# Design review: a minibinder against a Paenibacillus EthD domain-containing protein

The target was an EthD domain-containing protein from Paenibacillus.

Target sequence: MLVLTFHYKQGIPFDEAYYLNTHVALLSQKTVLEMGAAKYEVKKVLSSADGTTPRYSFIFSLYFETKEALEAFISDPRVQELKDDVANYYSGEQDIYIEEVVACSRDLLAKS

Starting binder sequence: SRAALEARMAELEARGAAIRDRVDDEPRWLPFVRGVGRAHRMINAGDDPGETRAYLQELFDLLEQIRRDSQ

Structure prediction before any mutation:
Amino acid sequence: MLVLTFHYKQGIPFDEAYYLNTHVALLSQKTVLEMGAAKYEVKKVLSSADGTTPRYSFIFSLYFETKEALEAFISDPRVQELKDDVANYYSGEQDIYIEEVVACSRDLLAKS
Amino acid sequence: SRAALEARMAELEARGAAIRDRVDDEPRWLPFVRGVGRAHRMINAGDDPGETRAYLQELFDLLEQIRRDSQ
């Protein structure tokens, strides 16, 4: 299982209502599944566990069953359509990572 | 008022979300979403409320056309 994650930095203006109600609801959630993602998650960072200001405010995660699915997603011309909308809700640069799930509880992932 | 425009935009977004899953291969969809983005910027910039309201109505009309055509 491979993961493509997008992190939005805390302290940079972020229009949460637009992000959730327009970007996610009207554009990205259906489009990313059509582009081959097996699952998406939108996560709001509530706090840092140590009480300090979190580095990020929101995290968007895309899950892919194979490396080939991830590569096809990244090469899809609709990526540009999604990236073009970011300026409507976020004025910074996203921190983007490619991750591999190397261990997990099978019940936790199956139930999400 | 700004609050009324925001409420109308929230309604537009909710109606769009309600049909999103059954809208496939629709070339007007991305222009519609881009239009919602423009309306959002018009409200935030404090553009003329009458122009903003008229533009929101155009988006409602476009969404209704897409809804009808996607049945």
């Amino acid at each position: 299982m491979l993961v493509l994650t997008f992190h939005y930095k805390q302290g940079i203006p972020f229009d949460e209502a637009y992000y959730l109600n327009t970007h996610v609801a009207l554009l990205s959630q259906k489009t990313v599944l059509e582009m081959g993602a097996a699952k998406y998650e939108v996560k709001k960072v509530l706090s840092s566990a140590d009480g300090t200001t979190p580095r990020y405010s929101f995290i968007f995660s895309l899950y892919f069953e194979t490396k080939e699915a991830l590569e096809a997603f990244i090469s899809d011309p609709r990526v540009q359509e999604l990236k073009d909308d970011v300026a409507n809700y976020y004025s910074g640069e996203q921190d983007i990572y490619i991750e591999e799930v190397v261990a997990c509880s099978r019940d936790l992932l199956a139930k999400s | 008022s700004r609050a009324a425009l925001e409420a109308r935009m929230a309604e537009l977004e909710a109606r769009g979300a309600a049909i999103r899953d059954r809208v496939d291969d629709e070339p007007r969809w991305l222009p519609f979403v881009r239009g919602v983005g423009r309306a959002h910027r018009m409200i935030n910039a404090g553009d003329d409320p009458g122009e903003t309201r008229a533009y929101l109505q155009e988006l409602f009309d476009l969404l209704e056309q897409i809804r009808r055509d996607s049945q």

Every structure and every verdict on binding came from a computed prediction, and none was measured.

## 1. Arginine 20 to alanine

In the binder's first helix, Arg20 lay against target Leu26 and Lys30 and hydrogen-bonded to Thr31 and the Leu26 backbone. With alanine, predicted binding was greatly reduced. The model could no longer place the binder reliably, suggesting that arginine's reach and hydrogen bonds anchored the complex.

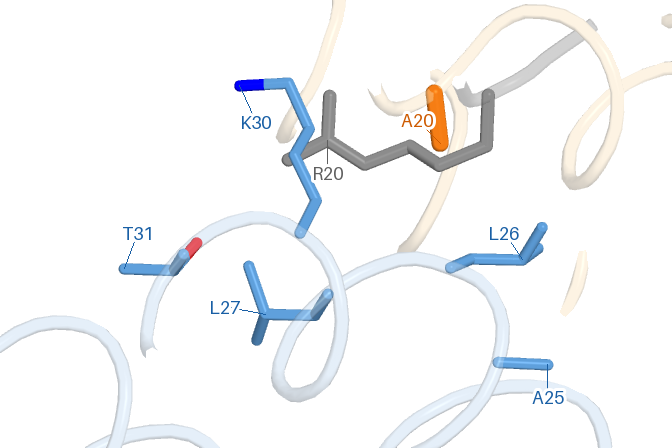
Arginine 20 to alanine, with the old side chain gray, the new one orange, and target residues including Leu26, Lys30 and Thr31 blue. Dashes in these pictures mark polar contacts in a single prediction; some don't hold up in repeat predictions, and the text doesn't count them.

## 2. Isoleucine 66 to methionine

Ile66, in the binder's third helix, had no consistent contact with the target. The methionine design scored far below the starting sequence. Met66 made no steady contact either, while binder Arg20 gained a backbone hydrogen bond to target Lys30 and binder Arg34 lost its bond to the target's Glu81 backbone. These small shifts did not explain the drop.

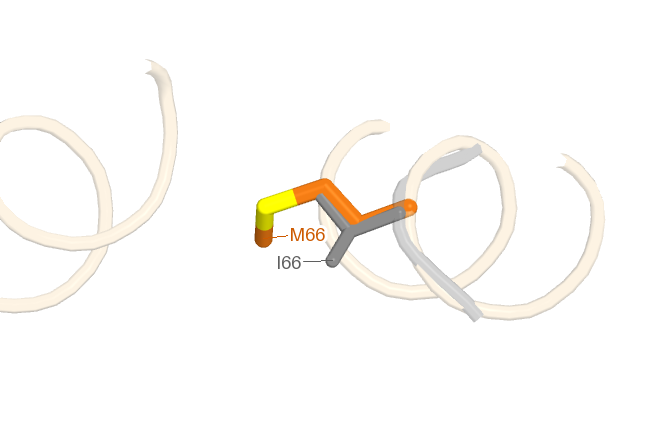
Isoleucine 66 to methionine, with no target residue near enough to draw.

## 3. Glutamate 13 to serine

Glu13, in the binder's first helix, rested on target Asn21 and hydrogen-bonded to Thr22. Serine left predicted binding essentially unchanged and was not adopted. It kept the Thr22 bond but lost the Asn21 packing. New contacts elsewhere, including binder Met9 against target Tyr18, may have compensated.

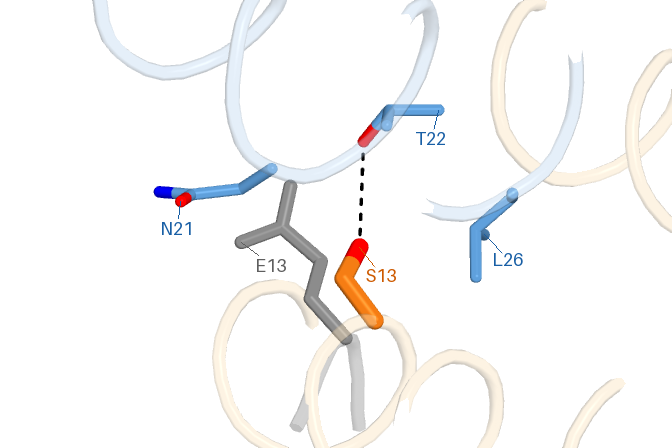
Glutamate 13 to serine, beside target Asn21, Thr22 and Leu26.

## 4. Histidine 40 to aspartate

From the binder's second helix, His40 hydrogen-bonded to target Asp15 and leaned on Tyr18. Aspartate made the design far less likely to bind, by the model, and no reliable complex emerged. A short carboxylate would plausibly repel Asp15 while offering little surface to the Tyr18 ring.

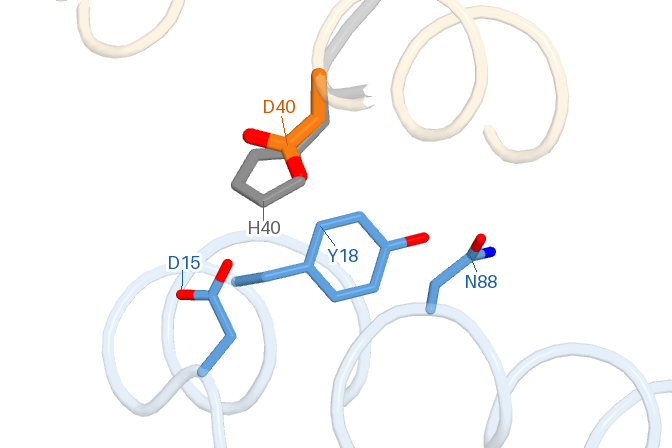
Histidine 40 to aspartate, overlaid on the earlier design's pose near target Asp15, Tyr18 and Asn88.

## 5. Valine 23 to tyrosine, aspartate 24 to glutamate, tryptophan 29 to methionine

In the binder's loop, Val23 grazed target Lys30, and Asp24 formed a salt bridge with it near target Glu34. Binder Trp29, in the second helix, packed against target Leu26 and bonded to its backbone. Together the substitutions reduced predicted binding. Tyr23 and Met29 made no lasting contacts, and Glu24 only brushed Lys30. Losing the salt bridge and the indole's interactions probably hurt, though their shares were not separated.

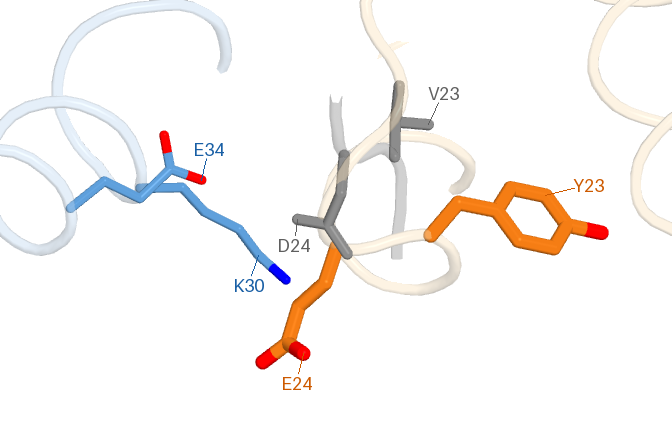
Aspartate 24 to glutamate and valine 23 to tyrosine, near target Lys30 and Glu34.

## 6. Aspartate 24 to glutamate

This design changed only binder Asp24, the salt-bridge partner of target Lys30. It scored below the working design, still the starting sequence. Glu24 kept both the bridge and the unfavorable proximity to target Glu34, so its contacts gave no clear explanation. The shorter aspartate may have suited the loop better.

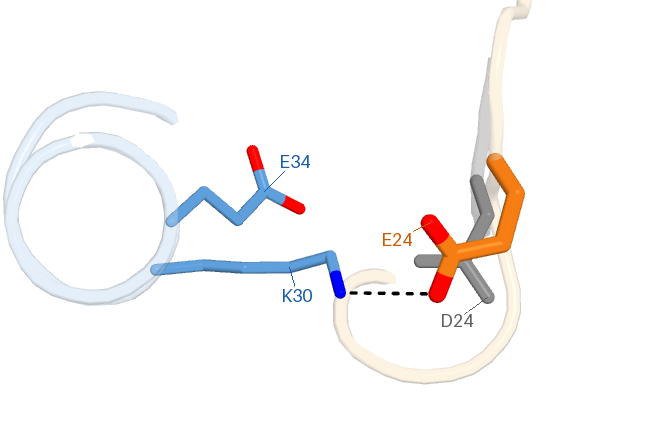
Aspartate 24 to glutamate, with target Lys30 and Glu34.

## 7. Histidine 40 to tyrosine

Binder His40, which met target Asp15 and Tyr18, was exchanged for a larger aromatic residue. Predicted binding improved, and this became the working design. Tyr40 lay against Tyr18 without the Asp15 hydrogen bond, suggesting that covering the target's ring mattered more than that bond.

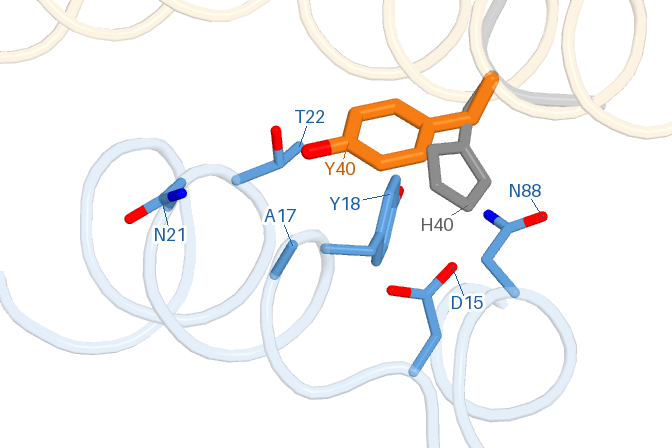
Histidine 40 to tyrosine, among target residues including Asp15, Tyr18 and Asn88.

## 8. Glutamate 13 to glutamine

Binder Glu13, still touching target Asn21 and Thr22, was replaced by its neutral amide. By the model, the result was less likely to bind. Gln13 retained the Thr22 hydrogen bond and gave up the Asn21 packing. Serine had shed the same packing and charge without penalty, so neither loss alone explained this outcome.

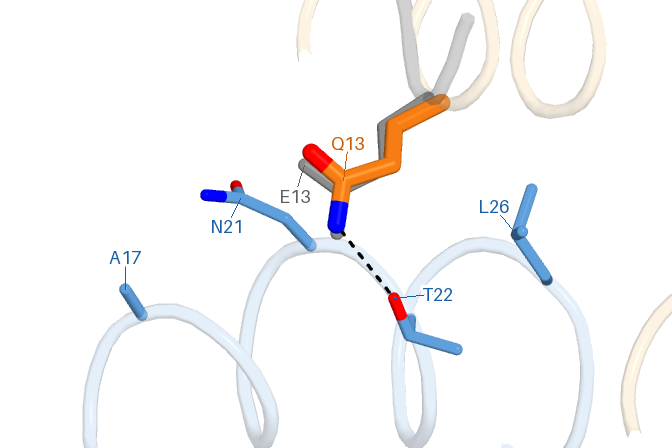
Glutamate 13 to glutamine, near target Ala17, Asn21, Thr22 and Leu26.

## 9. Leucine 30 to alanine, phenylalanine 32 to leucine, arginine 34 to methionine

Along the binder's second helix, Leu30 rested on target Glu81, Phe32 skimmed target Leu26, and Arg34 bonded to the Glu81 backbone and paired with target Asp85. The combination scored far below the working design. Ala30 still touched Glu81, Leu32 had no steady contact, and Met34 met Asp85 without a salt bridge. Removing a positive charge from this acidic patch was one plausible cause.

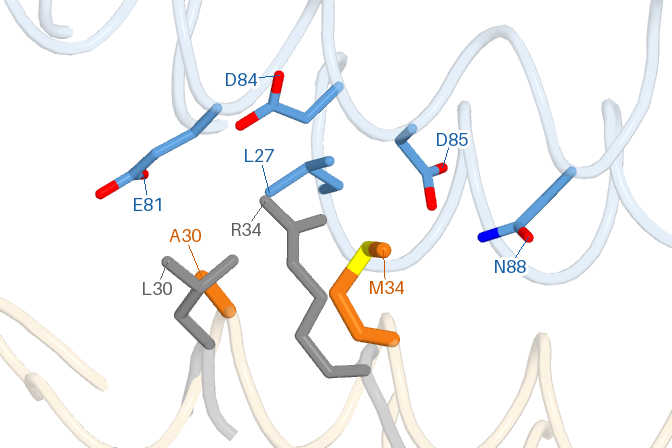
Arginine 34 to methionine and leucine 30 to alanine, facing target Leu27, Glu81, Asp84 and Asp85.

## 10. Leucine 30 to phenylalanine

Binder Leu30 had packed only against target Glu81. Phenylalanine improved predicted binding and was carried forward. Its ring reached target Leu27, Thr31 and Arg78 as well, apparently filling the space between two target helices more fully. Binder Arg34 also gained a salt bridge to Glu81, and binder Tyr40 engaged target Asp15, so part of the benefit may have been indirect.

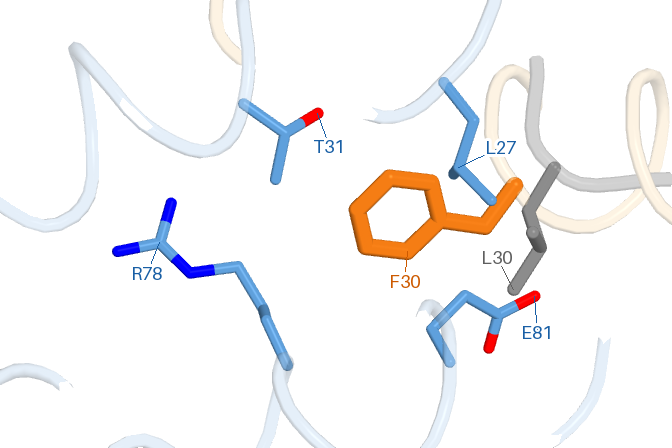
Leucine 30 to phenylalanine, amid target Leu27, Thr31, Arg78 and Glu81.

## 11. Methionine 9 to phenylalanine, aspartate 21 to leucine, tyrosine 40 to arginine

In the binder's first helix, Met9 hardly reached target Thr22, and Asp21 bonded through its backbone to target Lys30. Binder Tyr40 contacted target Asp15, Tyr18 and Asn88. The new design scored above the working design and replaced it.

Phe9 and Arg40 both lay against Tyr18. Leu21 kept the backbone bond and added packing along Lys30, which also gained a bond to the backbone of binder Val23. Better coverage of the tyrosine ring and the lysine's hydrocarbon stem may have helped, but no single substitution could be credited.

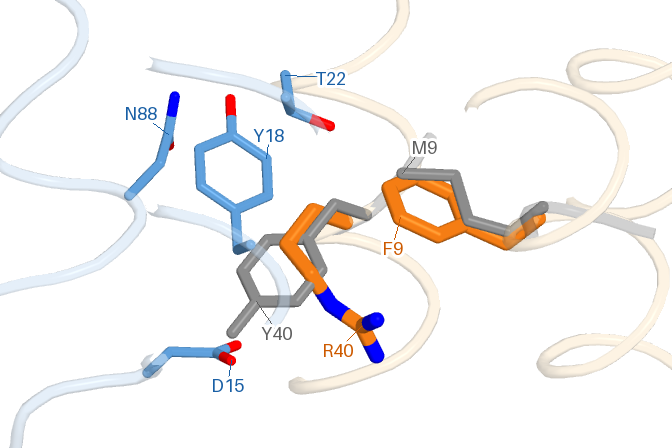
Tyrosine 40 to arginine and methionine 9 to phenylalanine, around target Asp15, Tyr18, Thr22 and Asn88.

## 12. Phenylalanine 30 to leucine

Binder Phe30, spanning target Leu27, Thr31, Arg78 and Glu81, was returned to leucine. Predicted binding was about the same, and Phe30 stayed. Leu30 packed only against Arg78, but binder Arg20 and Leu21 picked up contacts with target Gln29. These may have offset the loss, making the ring's advantage dependent on the rest of the binder.

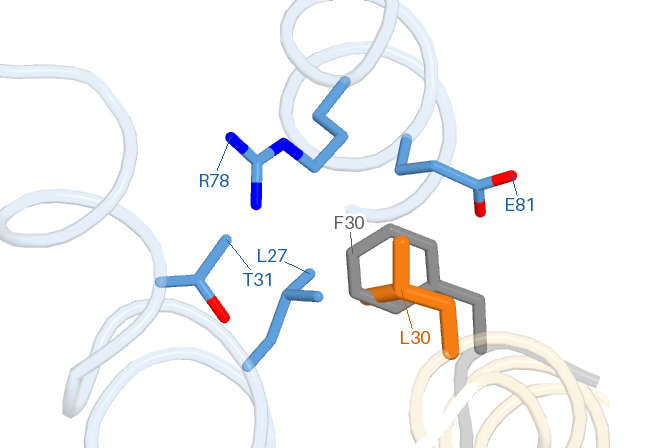
Phenylalanine 30 to leucine, with target Leu27, Thr31, Arg78 and Glu81.

## 13. Phenylalanine 30 to lysine

Lysine took the place of the binder ring lying between target Leu27, Thr31, Arg78 and Glu81. The substitution reduced predicted binding. The lysine formed a salt bridge with Glu81, while binder Arg34 lost its own, and the ring's broader packing disappeared. The added charge seemed to compete for a partner that was already taken.

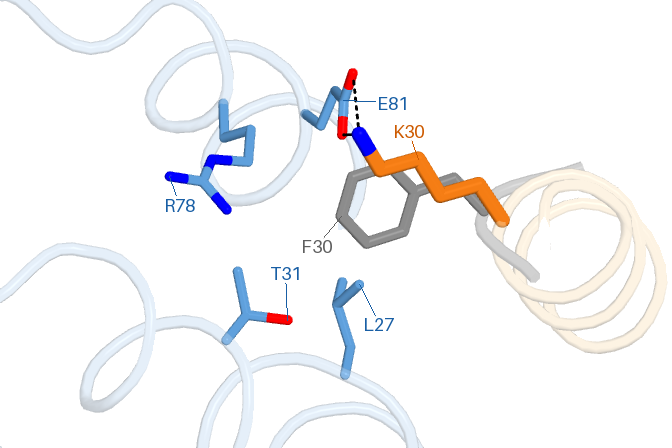
Phenylalanine 30 to lysine, beside target Leu27, Thr31, Arg78 and Glu81.

## 14. Glutamate 13 to aspartate, leucine 21 to proline, phenylalanine 30 to methionine

Binder Glu13 had touched target Asn21 and Thr22, binder Leu21 had held target Lys30, and binder Phe30 had occupied the site beside target Leu27. The model rated the variant far less likely to bind. The binder shifted position: Asp13 bonded to Asn21 and Thr22, Pro21 lost steady contact, and Met30 moved onto target Leu26, which binder Arg20 released. Proline may have distorted the first helix, although its effect was not isolated.

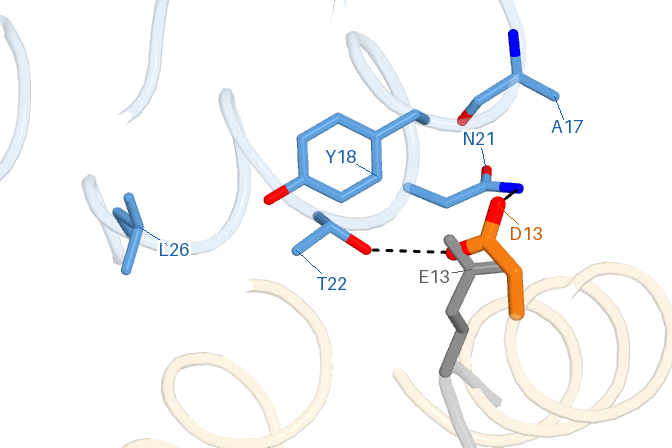
Glutamate 13 to aspartate, near target residues including Asn21, Thr22 and Leu26.

## 15. Phenylalanine 9 to isoleucine

Binder Phe9 had rested against target Tyr18. With isoleucine, predicted binding was sharply reduced. Ile9 made no persistent contact, and binder Val33 came away from target Leu27. The shorter, branched side chain probably could not reproduce the packing of one ring on another.

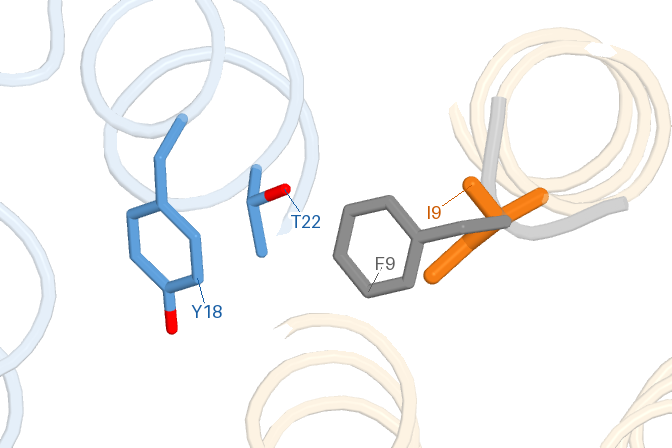
Phenylalanine 9 to isoleucine, opposite target Tyr18 and Thr22.

## 16. Arginine 22 to lysine

Arg22, at the end of the binder's first helix, made only glancing contact with target Lys30. Lysine scored about level with the working design and was not retained. Its contact was equally faint, as expected for a charge-preserving substitution at the interface's edge.

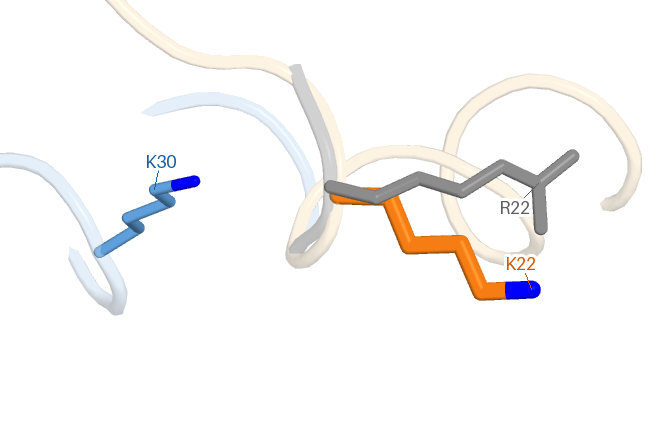
Arginine 22 to lysine, near target Lys30.

## 17. Arginine 40 to proline

Binder Arg40 had lain across target Tyr18. Proline left the design far less likely to bind, by the model, which found no dependable arrangement for the pair. Lacking a backbone amide hydrogen, proline probably disturbed the second helix as well as removing a long packing surface.

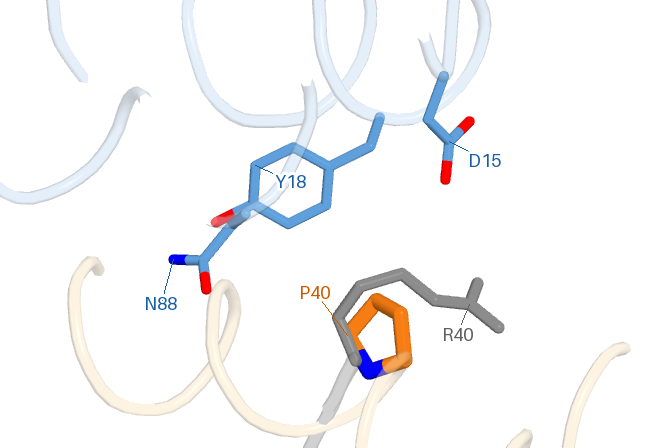
Arginine 40 to proline, overlaid on the earlier design's pose beside target Asp15, Tyr18 and Asn88.

## 18. Phenylalanine 9 to valine, glutamate 13 to glycine, phenylalanine 30 to tyrosine

Binder Phe9 had covered target Tyr18, Glu13 had met target Asn21 and Thr22, and Phe30 had reached from target Leu27 to Glu81. This design scored far below the working design. Val9 still touched Tyr18, but Gly13 lost the Thr22 hydrogen bond and Tyr30 merely grazed target Thr31 and Glu34. Glycine's flexibility and the cost of burying a hydroxyl were both possible contributors.

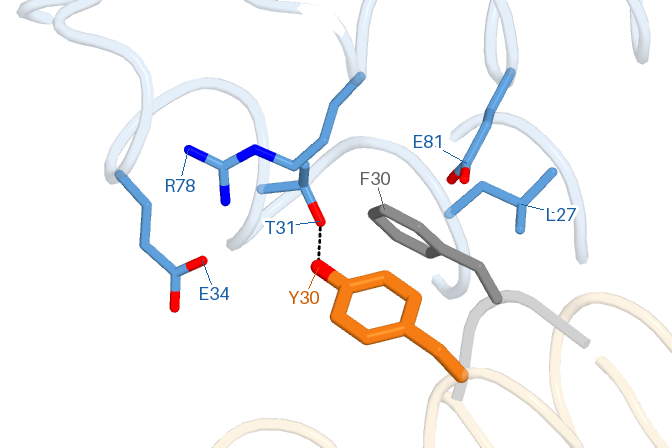
Phenylalanine 30 to tyrosine, with target Leu27, Thr31, Glu34, Arg78 and Glu81.

## 19. Glycine 37 to serine

Gly37, in the binder's second helix, lightly touched target Tyr18 and Asn88. Serine greatly reduced predicted binding. It added hydrogen bonds to target Asp85 and Asn88, but binder Arg20 lost its hold on target Leu26, and binder Leu21 lost its backbone bond to target Lys30. Even this small side chain may have wedged the surfaces out of alignment.

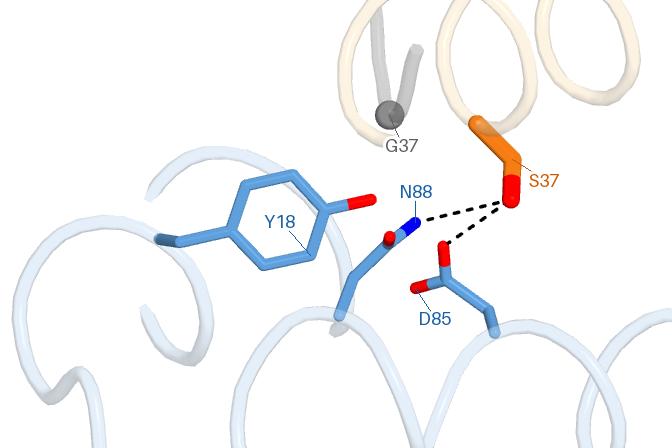
Glycine 37 to serine, facing target Tyr18, Asp85 and Asn88.

## The best design and what the predictions favored

Design 11 was the best overall and scored far above the start. It carried binder Phe9, Leu21, Phe30 and Arg40, and its interface was confidently predicted.

Final binder sequence: SRAALEARFAELEARGAAIRLRVDDEPRWFPFVRGVGRARRMINAGDDPGETRAYLQELFDLLEQIRRDSQ

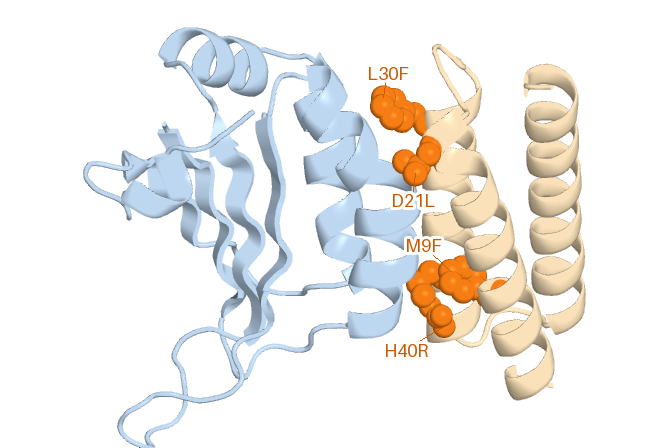
The final complex, with the target pale blue, the binder pale orange and side chains that differ from the start as orange spheres.

The predictions favored broad side chains around target Tyr18: phenylalanine at binder position 9, and tyrosine or arginine at 40. At target Leu26, Lys30 and Thr31, they favored binder Arg20 as an anchor, accompanied by Leu21, the short acidic Asp24 and Trp29. Binder Phe30 suited the site beside target Leu27, although leucine matched it in the final background, and binder Arg34 complemented the acidic patch around target Glu81. Glutamate or serine served at binder position 13. Binder Val33, Val36 and Arg41 also contacted the target but were never varied.

The predictions disfavored truncating binder Arg20, placing aspartate or proline at 40, and using isoleucine at 9, glutamine at 13, glutamate at 24 or lysine at 30. They favored leaving Gly37 and the more distant Ile66 alone. New polar contacts brought no predicted benefit when they displaced established ones.